# Editing an antibody Fv against a Pseudoxanthomonas NIPSNAP protein

The target was a NIPSNAP family protein from Pseudoxanthomonas, possibly a single domain of it, and the binder was an antibody Fv.

Target sequence: MKQTVEIRSYNLKPGSRERFGRIAAETVMPMLVRWGTEVVRHGASEHDQDSYFLIRAYANLEDRQQRQDAFYGSDEWKLGPRESVLELIESFTSLVLELDSATIAGLRGESKQEGEEQA

Starting heavy and light chains: VH: EVQLEESGPELVKPGASVKISCKASGYTFVNYQDNWLRQKPGQGLEWIGWVDNEYDIYNEKFKDKATLTADTSSSIVYMHLSSLTSDDNAVYFCTRRVTFLGLEYWGEGTLLTVSS VL: DILMTQTPLSLPVSLGDQASISCRSSQSLLRSNGNNQLEWYLQKPGQSPTLLIYKASNRASGVPDRFSGSGSGTDFTLKISRVEAEDLGVYYCFQTFTLRHTFGAGTKLEVK

Co-folded model of the target and the binder:
Amino acid sequence: MKQTVEIRSYNLKPGSRERFGRIAAETVMPMLVRWGTEVVRHGASEHDQDSYFLIRAYANLEDRQQRQDAFYGSDEWKLGPRESVLELIESFTSLVLELDSATIAGLRGESKQEGEEQA
Amino acid sequence: EVQLEESGPELVKPGASVKISCKASGYTFVNYQDNWLRQKPGQGLEWIGWVDNEYDIYNEKFKDKATLTADTSSSIVYMHLSSLTSDDNAVYFCTRRVTFLGLEYWGEGTLLTVSS
Amino acid sequence: DILMTQTPLSLPVSLGDQASISCRSSQSLLRSNGNNQLEWYLQKPGQSPTLLIYKASNRASGVPDRFSGSGSGTDFTLKISRVEAEDLGVYYCFQTFTLRHTFGAGTKLEVK
């Protein structure tokens, strides 16, 4: 079974990545999930100090459009974190491709570290 | 085949507002960035701003002049220009970045004439 | 905002000549992945602009190979190996490194 996967790379303003990551983890990703978006993985890119990635999955391209329109058009996004997020982003790029379920599962990786409990 | 159709020429009085539309037809894109440009007679291109399904970003020069909105259900993007003066006389282009390689699709331009 | 400076502002040529247009940015357009966020556009008289070059050096679909882009960081060049009549018009460089994009002032390519 294949799904549409978006891989997004943000280039952040210098010194902004720690704050961006907190907003992402504590506010935006939980909000995306509540709005029905499958957040596969997100985090700091290992190649520099100012890049952050986000991987999301959708059933197909039409599903991606509908879900993004609903979330980014919402008052919760617009009146909540949007301005805080936007002020930290210098630029971004997106790739959209088809991946099978096994590959998507591999991209999730482990969400827990040994010795830590997560609900 | 993707086509961008801008609304036709506008003749307006000083102080008025105008809403210029940009309609995409043909292939429907799920990830695009709609850009707006101004070109005064005999002058170069000025970038006004862009809008997508997440953000609307403006050149600081135009932040109090232009508002970009998208109606994703109809594939139409609008640019609202307010408090018009003769300084706003120009051709206004809409253009869309779809594959994020460049501005690949262009409207024909909308001539705006502000006269008393 | 990133300032984009094009030189020359006017470039008279004879048909068949090589032409070279410079674009300089006030800060680097080079991303960590090696891509420069610099594009070149041609606007012929009375027409909408068309994309020539993206990421500083890649020709857009349908653009003849007499057009080439080069440069990195803050200094970029568009070259036309043999100017044809259809190449006349105004050339613009355009940066997309930041969310607020910026055009150069343009270079008018015209017959001597």

The site combined strand residues, including Arg8, Asn11 and the stretch from Ile89 to Ser94, with helical residues between Leu61 and Leu86 and a loop carrying Asp48. Numbering runs sequentially along each chain, without an antibody scheme.

All structures and effects on binding described here came from computational prediction, not from experiments. Each mutant was compared with the baseline, meaning the best design up to that point.

## Heavy V30K and Y55F

Heavy V30K with Y55F gave a predicted loss. In the starting design, heavy Val30 in CDR-H1 lay against target Leu61, and heavy Tyr55 in CDR-H2 against target Leu86 and Phe92. The pair put a charge beside a leucine and removed the tyrosine hydroxyl. Either could have been responsible, and the mutant had no reliable pose to help decide.

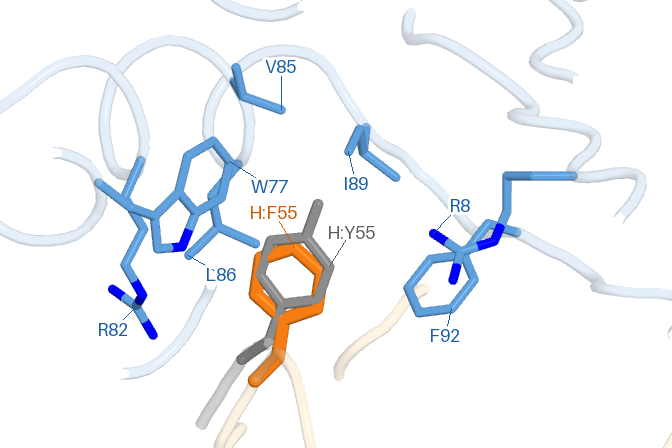
Heavy Y55F near target Trp77, Arg82, Leu86 and Phe92, with the old side chain gray, the new one orange and target residues blue. The close-ups each come from a single predicted structure, whose polar contacts are dashed; a bond that most other predictions lack is treated as absent in the text.

## Heavy D56K

Heavy D56K was predicted to impair binding severely. Asp56 in CDR-H2 had formed a salt bridge with target Arg82, whereas the lysine mutant could not be placed with confidence. The likely cause was charge reversal, which would turn an attraction into a repulsion.

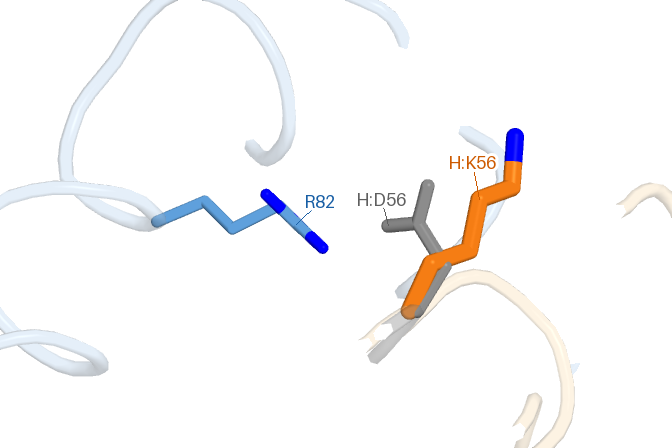
Heavy D56K, laid onto the earlier pose, beside target Arg82.

## Heavy T28S and E54Y

With heavy T28S and E54Y, the modelled interface deteriorated sharply. Thr28 in CDR-H1 had no persistent target contact, but Glu54 in CDR-H2 paired with target Arg8 and both hydrogen-bonded to and rested against target Tyr72. No dependable pose emerged. Losing the carboxylate was the more obvious suspect, although this pair could not establish that.

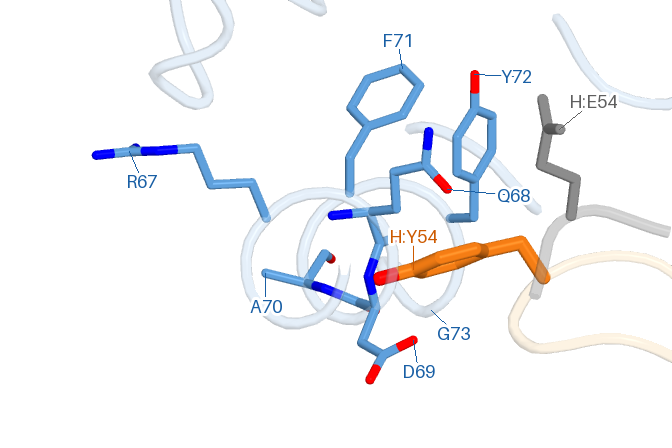
Heavy E54Y, laid onto the earlier pose, near target Gln68, Asp69 and Tyr72.

## Heavy D56K and light R31Y

Combining heavy D56K with light R31Y produced a large predicted loss. Besides the heavy-chain bridge to target Arg82, this disturbed light Arg31 in CDR-L1, which had leaned on target Asn11 and hydrogen-bonded to Ser91. The mutant's placement was uncertain. Since D56K had been so costly alone, the result said little about the tyrosine.

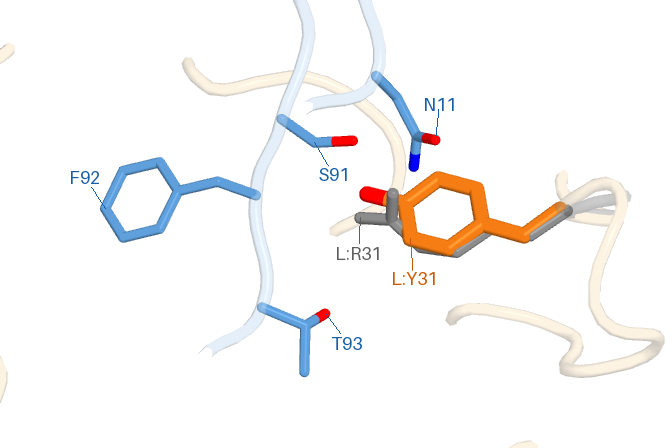
Light R31Y, laid onto the earlier pose, near target Asn11, Ser91 and Phe92.

## Heavy E54Y

Heavy E54Y alone was predicted to weaken binding greatly, and it left no trustworthy pose. The earlier double mutant therefore needed no contribution from T28S to explain it. Tyrosine cannot replace glutamate's charge pairing with target Arg8, and its ring may also have been too bulky beside target Tyr72.

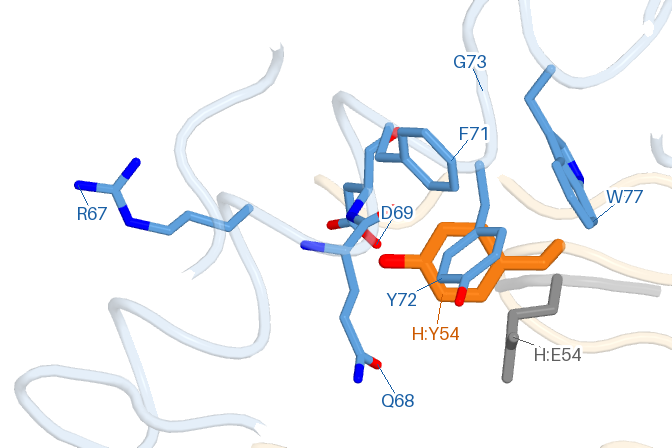
Heavy E54Y, overlaid on the earlier pose, with target Gln68, Tyr72 and Trp77.

## Light R31F

Light R31F brought a steep predicted loss. Arginine had reached target Asn11 and Ser91 with a flexible, hydrogen-bonding side chain, while the phenylalanine mutant gave no credible arrangement. A rigid, uncharged ring probably suited this polar patch poorly.

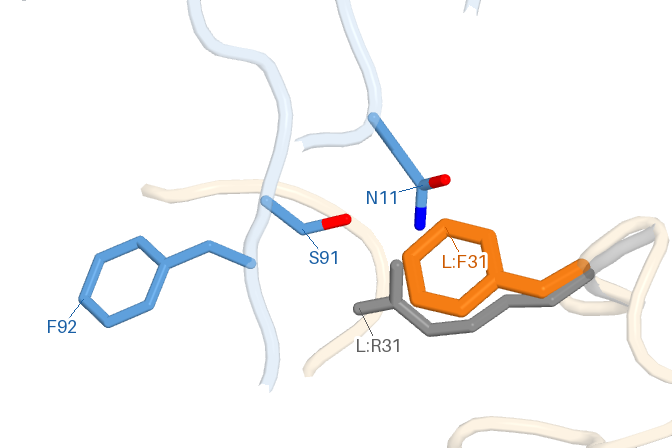
Light R31F, laid onto the earlier pose, near target Asn11, Ser91 and Phe92.

## Heavy E54D and Y55N

The modelled interface deteriorated badly under heavy E54D and Y55N. Aspartate kept the charge but shortened the reach toward target Arg8 and Tyr72, while asparagine removed the ring that had covered target Leu86 and Phe92. Both were plausible costs, but the pose was unresolved and their shares could not be separated.

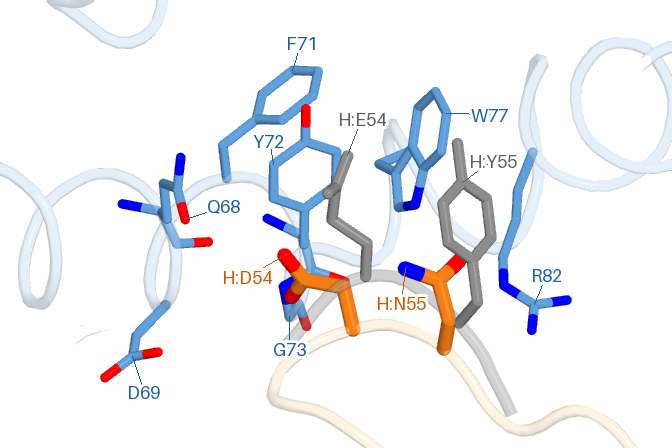
Heavy E54D and Y55N, laid onto the earlier pose, near target Tyr72, Trp77 and Arg82.

## Light L99T

Light L99T was predicted to impair binding heavily. Leu99 in CDR-L3 had nestled against target Ile89, Glu90 and Phe92, with a backbone-to-backbone hydrogen bond to Glu90. The mutant did not settle into a convincing complex. Threonine is shorter, polar and beta-branched, so it may have lost the hydrophobic fit and unsettled that backbone pairing.

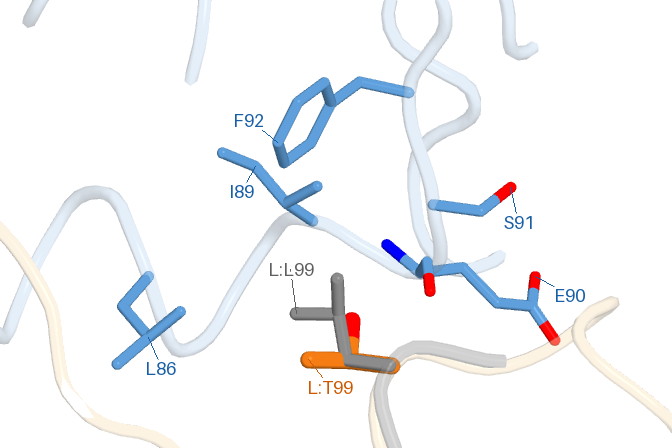
Light L99T, laid onto the earlier pose, near target Ile89, Glu90 and Phe92.

## Light S32K

Light S32K delivered a large predicted gain and became the baseline. Ser32 in CDR-L1 had hydrogen-bonded to target Asp48. Lysine instead lay along Asp48 and formed a salt bridge with target Asp50. Its length and positive charge apparently let it make fuller use of this acidic loop.

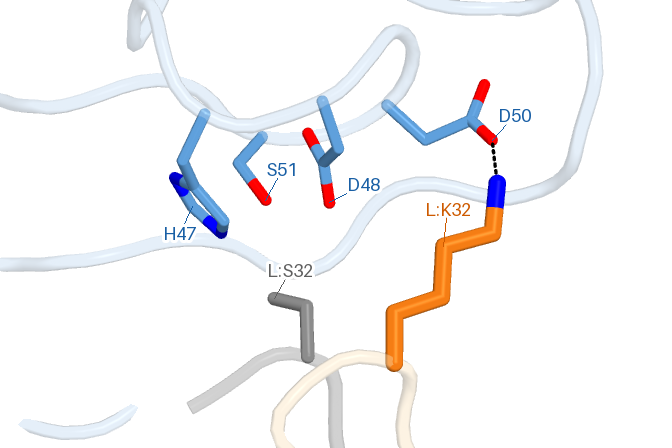
Light S32K beside target His47, Asp48, Asp50 and Ser51.

## Heavy F29P and F100G

The modelled interface improved with heavy F29P and F100G, and both edits were carried forward. Position 29 in CDR-H1 had no stable target contact before or after. Phe100 in CDR-H3 had rested on target Thr93, a contact that glycine gave up. These contacts did not explain the gain; altered loop conformations were possible, and neither edit could be credited alone.

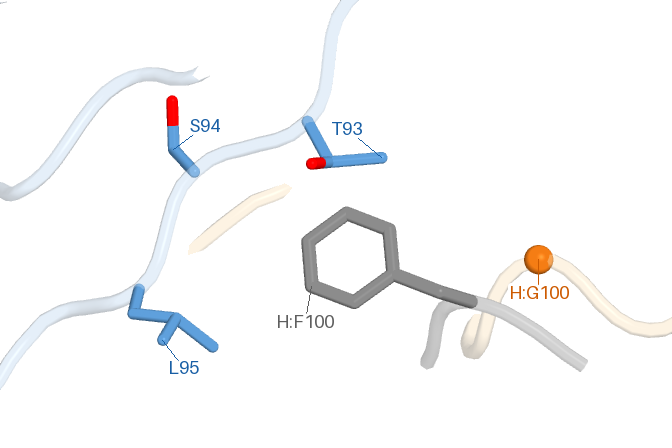
Heavy F100G near target Thr93, Ser94 and Leu95.

## Heavy Y55S and light T98I

A large predicted loss followed heavy Y55S with light T98I. In this baseline, heavy Tyr55 sat against target Trp77, Arg82, Leu86 and Phe92, while light Thr98 in CDR-L3 only grazed target Glu90. The mutant lacked a reliable pose. Replacing the well-surrounded ring with a small serine seemed the likelier cause, though isoleucine could have contributed.

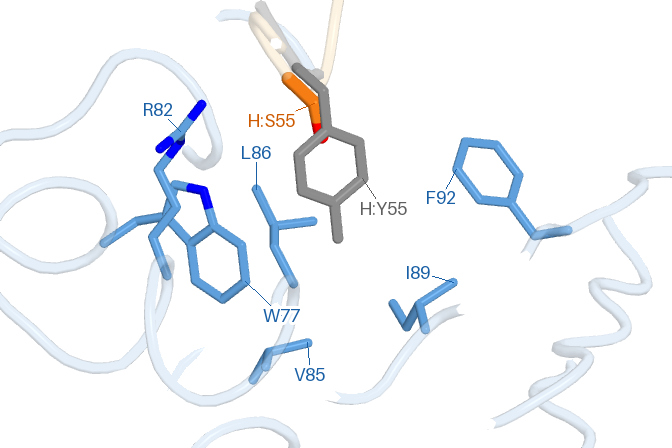
Heavy Y55S near target Trp77, Arg82, Leu86 and Phe92.

## Heavy V30T

Heavy V30T was predicted to impair binding. By this stage, Val30 touched target Val96 and its backbone hydrogen-bonded to target Arg64. Threonine made neither contact and lay against target Leu61 instead. The two side chains are nearly the same shape, which suggested that a nonpolar surface mattered here.

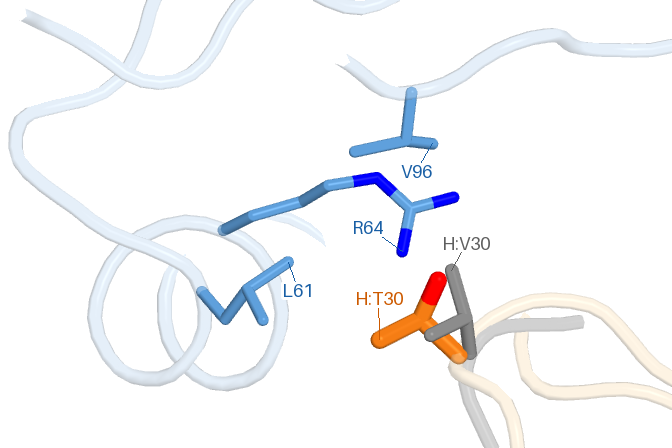
Heavy V30T among target Leu61, Arg64 and Val96.

## Heavy Y55D

Under heavy Y55D, the modelled interface deteriorated drastically, and no clear pose remained. This single edit showed that position 55 was sensitive in its own right. Aspartate might have paired with target Arg82, but it probably could not replace a ring fitted against Trp77, Leu86 and Phe92. That reading also suited the serine and asparagine mutants, and the milder loss with phenylalanine, although each of those carried a second edit.

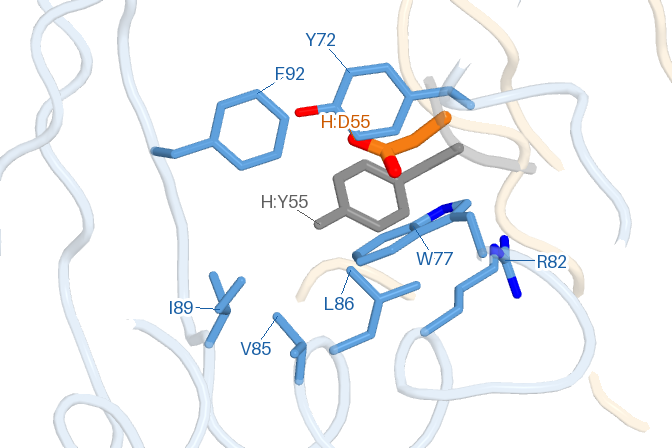
Heavy Y55D near target Tyr72, Trp77, Arg82, Leu86 and Phe92.

## Heavy V30W and light R31T

Heavy V30W together with light R31T caused a major predicted loss. Tryptophan rested on target Leu61, giving up valine's contacts with Arg64 and Val96, and neighbouring heavy Asn31 lost its hydrogen bond to Arg64. Light Arg31 had by now been forming a salt bridge with target Glu90 as well as bonding to Ser91; threonine kept no lasting contact. Excess bulk on the heavy chain and lost charge on the light could both have contributed.

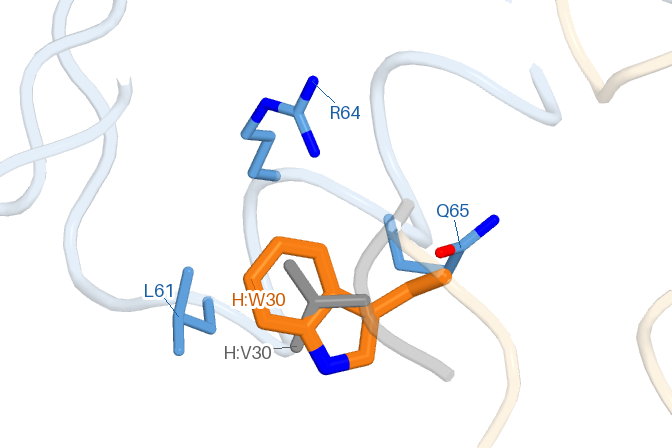
Heavy V30W, with the old binder laid onto the new pose, near target Leu61, Arg64 and Gln65.

## Light T96V and H101F

Light T96V and H101F were predicted to improve binding and entered the baseline together. Neither CDR-L3 position contacted the target consistently, before or after. Elsewhere, heavy Val30 gained packing with target Ser94, and heavy Asn31 with Thr93. Both lost their hydrogen bonds to target Arg64, and heavy Trp50 left target Phe92. The more hydrophobic side chains may have adjusted packing within the Fv, but this mixed exchange did not clearly explain the gain.

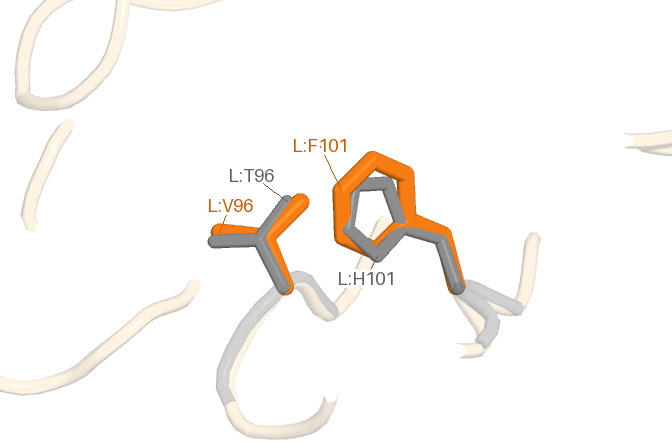
Light T96V and H101F, with no target residue close enough to be drawn.

## Heavy N53D and light K32R

Heavy N53D with light K32R left predicted binding about unchanged, so the baseline stayed. Heavy position 53 in CDR-H2 traded a hydrogen bond to target Gln68 for one to Gln65 and a salt bridge with Arg64. Light Arg32 kept the bridge to target Asp50, added bridges to Asp48 and Glu90, and bonded to the Leu12 backbone.

Heavy Trp50 regained target Phe92, while heavy Asn31 lost Thr93. Heavy Glu54 picked up a bridge to target Arg56 but also approached the like-charged Glu6. That repulsion, or the cost of desolvating charges, may have offset the new pairings.

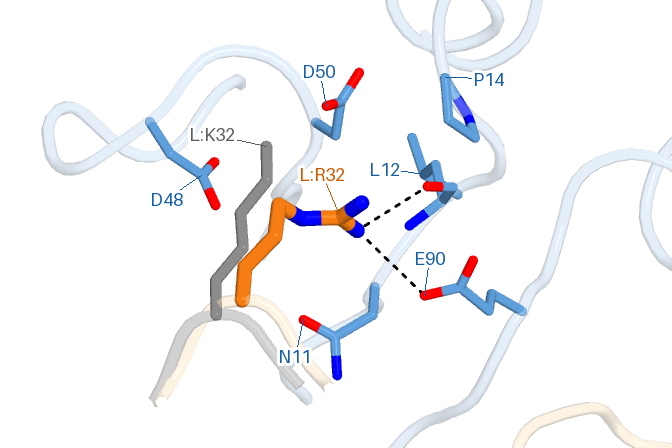
Light K32R near target Leu12, Asp48, Asp50 and Glu90.

## The resulting design and what the target favored

The best design carried heavy F29P and F100G with light S32K, T96V and H101F. It showed a large predicted gain over the start and a confidently modelled interface.

Final sequences: VH: EVQLEESGPELVKPGASVKISCKASGYTPVNYQDNWLRQKPGQGLEWIGWVDNEYDIYNEKFKDKATLTADTSSSIVYMHLSSLTSDDNAVYFCTRRVTGLGLEYWGEGTLLTVSS VL: DILMTQTPLSLPVSLGDQASISCRSSQSLLRKNGNNQLEWYLQKPGQSPTLLIYKASNRASGVPDRFSGSGSGTDFTLKISRVEAEDLGVYYCFQVFTLRFTFGAGTKLEVK

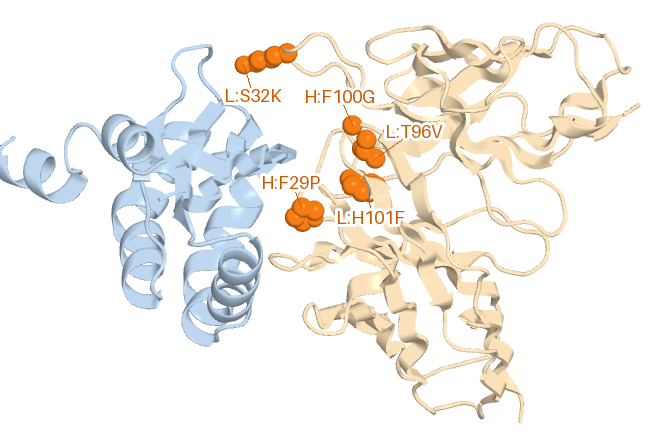
The whole final complex, with the target pale blue, the binder pale orange and side chains that differ from the start as orange spheres.

On the heavy chain, the predictions favored keeping Glu54 against target Arg8 and Tyr72, Asp56 against Arg82, and Tyr55 among Trp77, Arg82, Leu86 and Phe92. Small, nonpolar Val30 was preferred beside target Ser94 and Val96. On the light chain, they favored Leu99 against target Ile89, Glu90 and Phe92, Arg31 toward Glu90 and Ser91, and a long positive side chain at position 32 for the Asp48 and Asp50 loop.

The predictions argued against reversing those charges, replacing heavy Glu54 or light Arg31 with a ring, and putting small polar residues at heavy 55 or light 99. Loop positions with little direct contact were worth exploring, while extra salt bridges did not guarantee a predicted gain.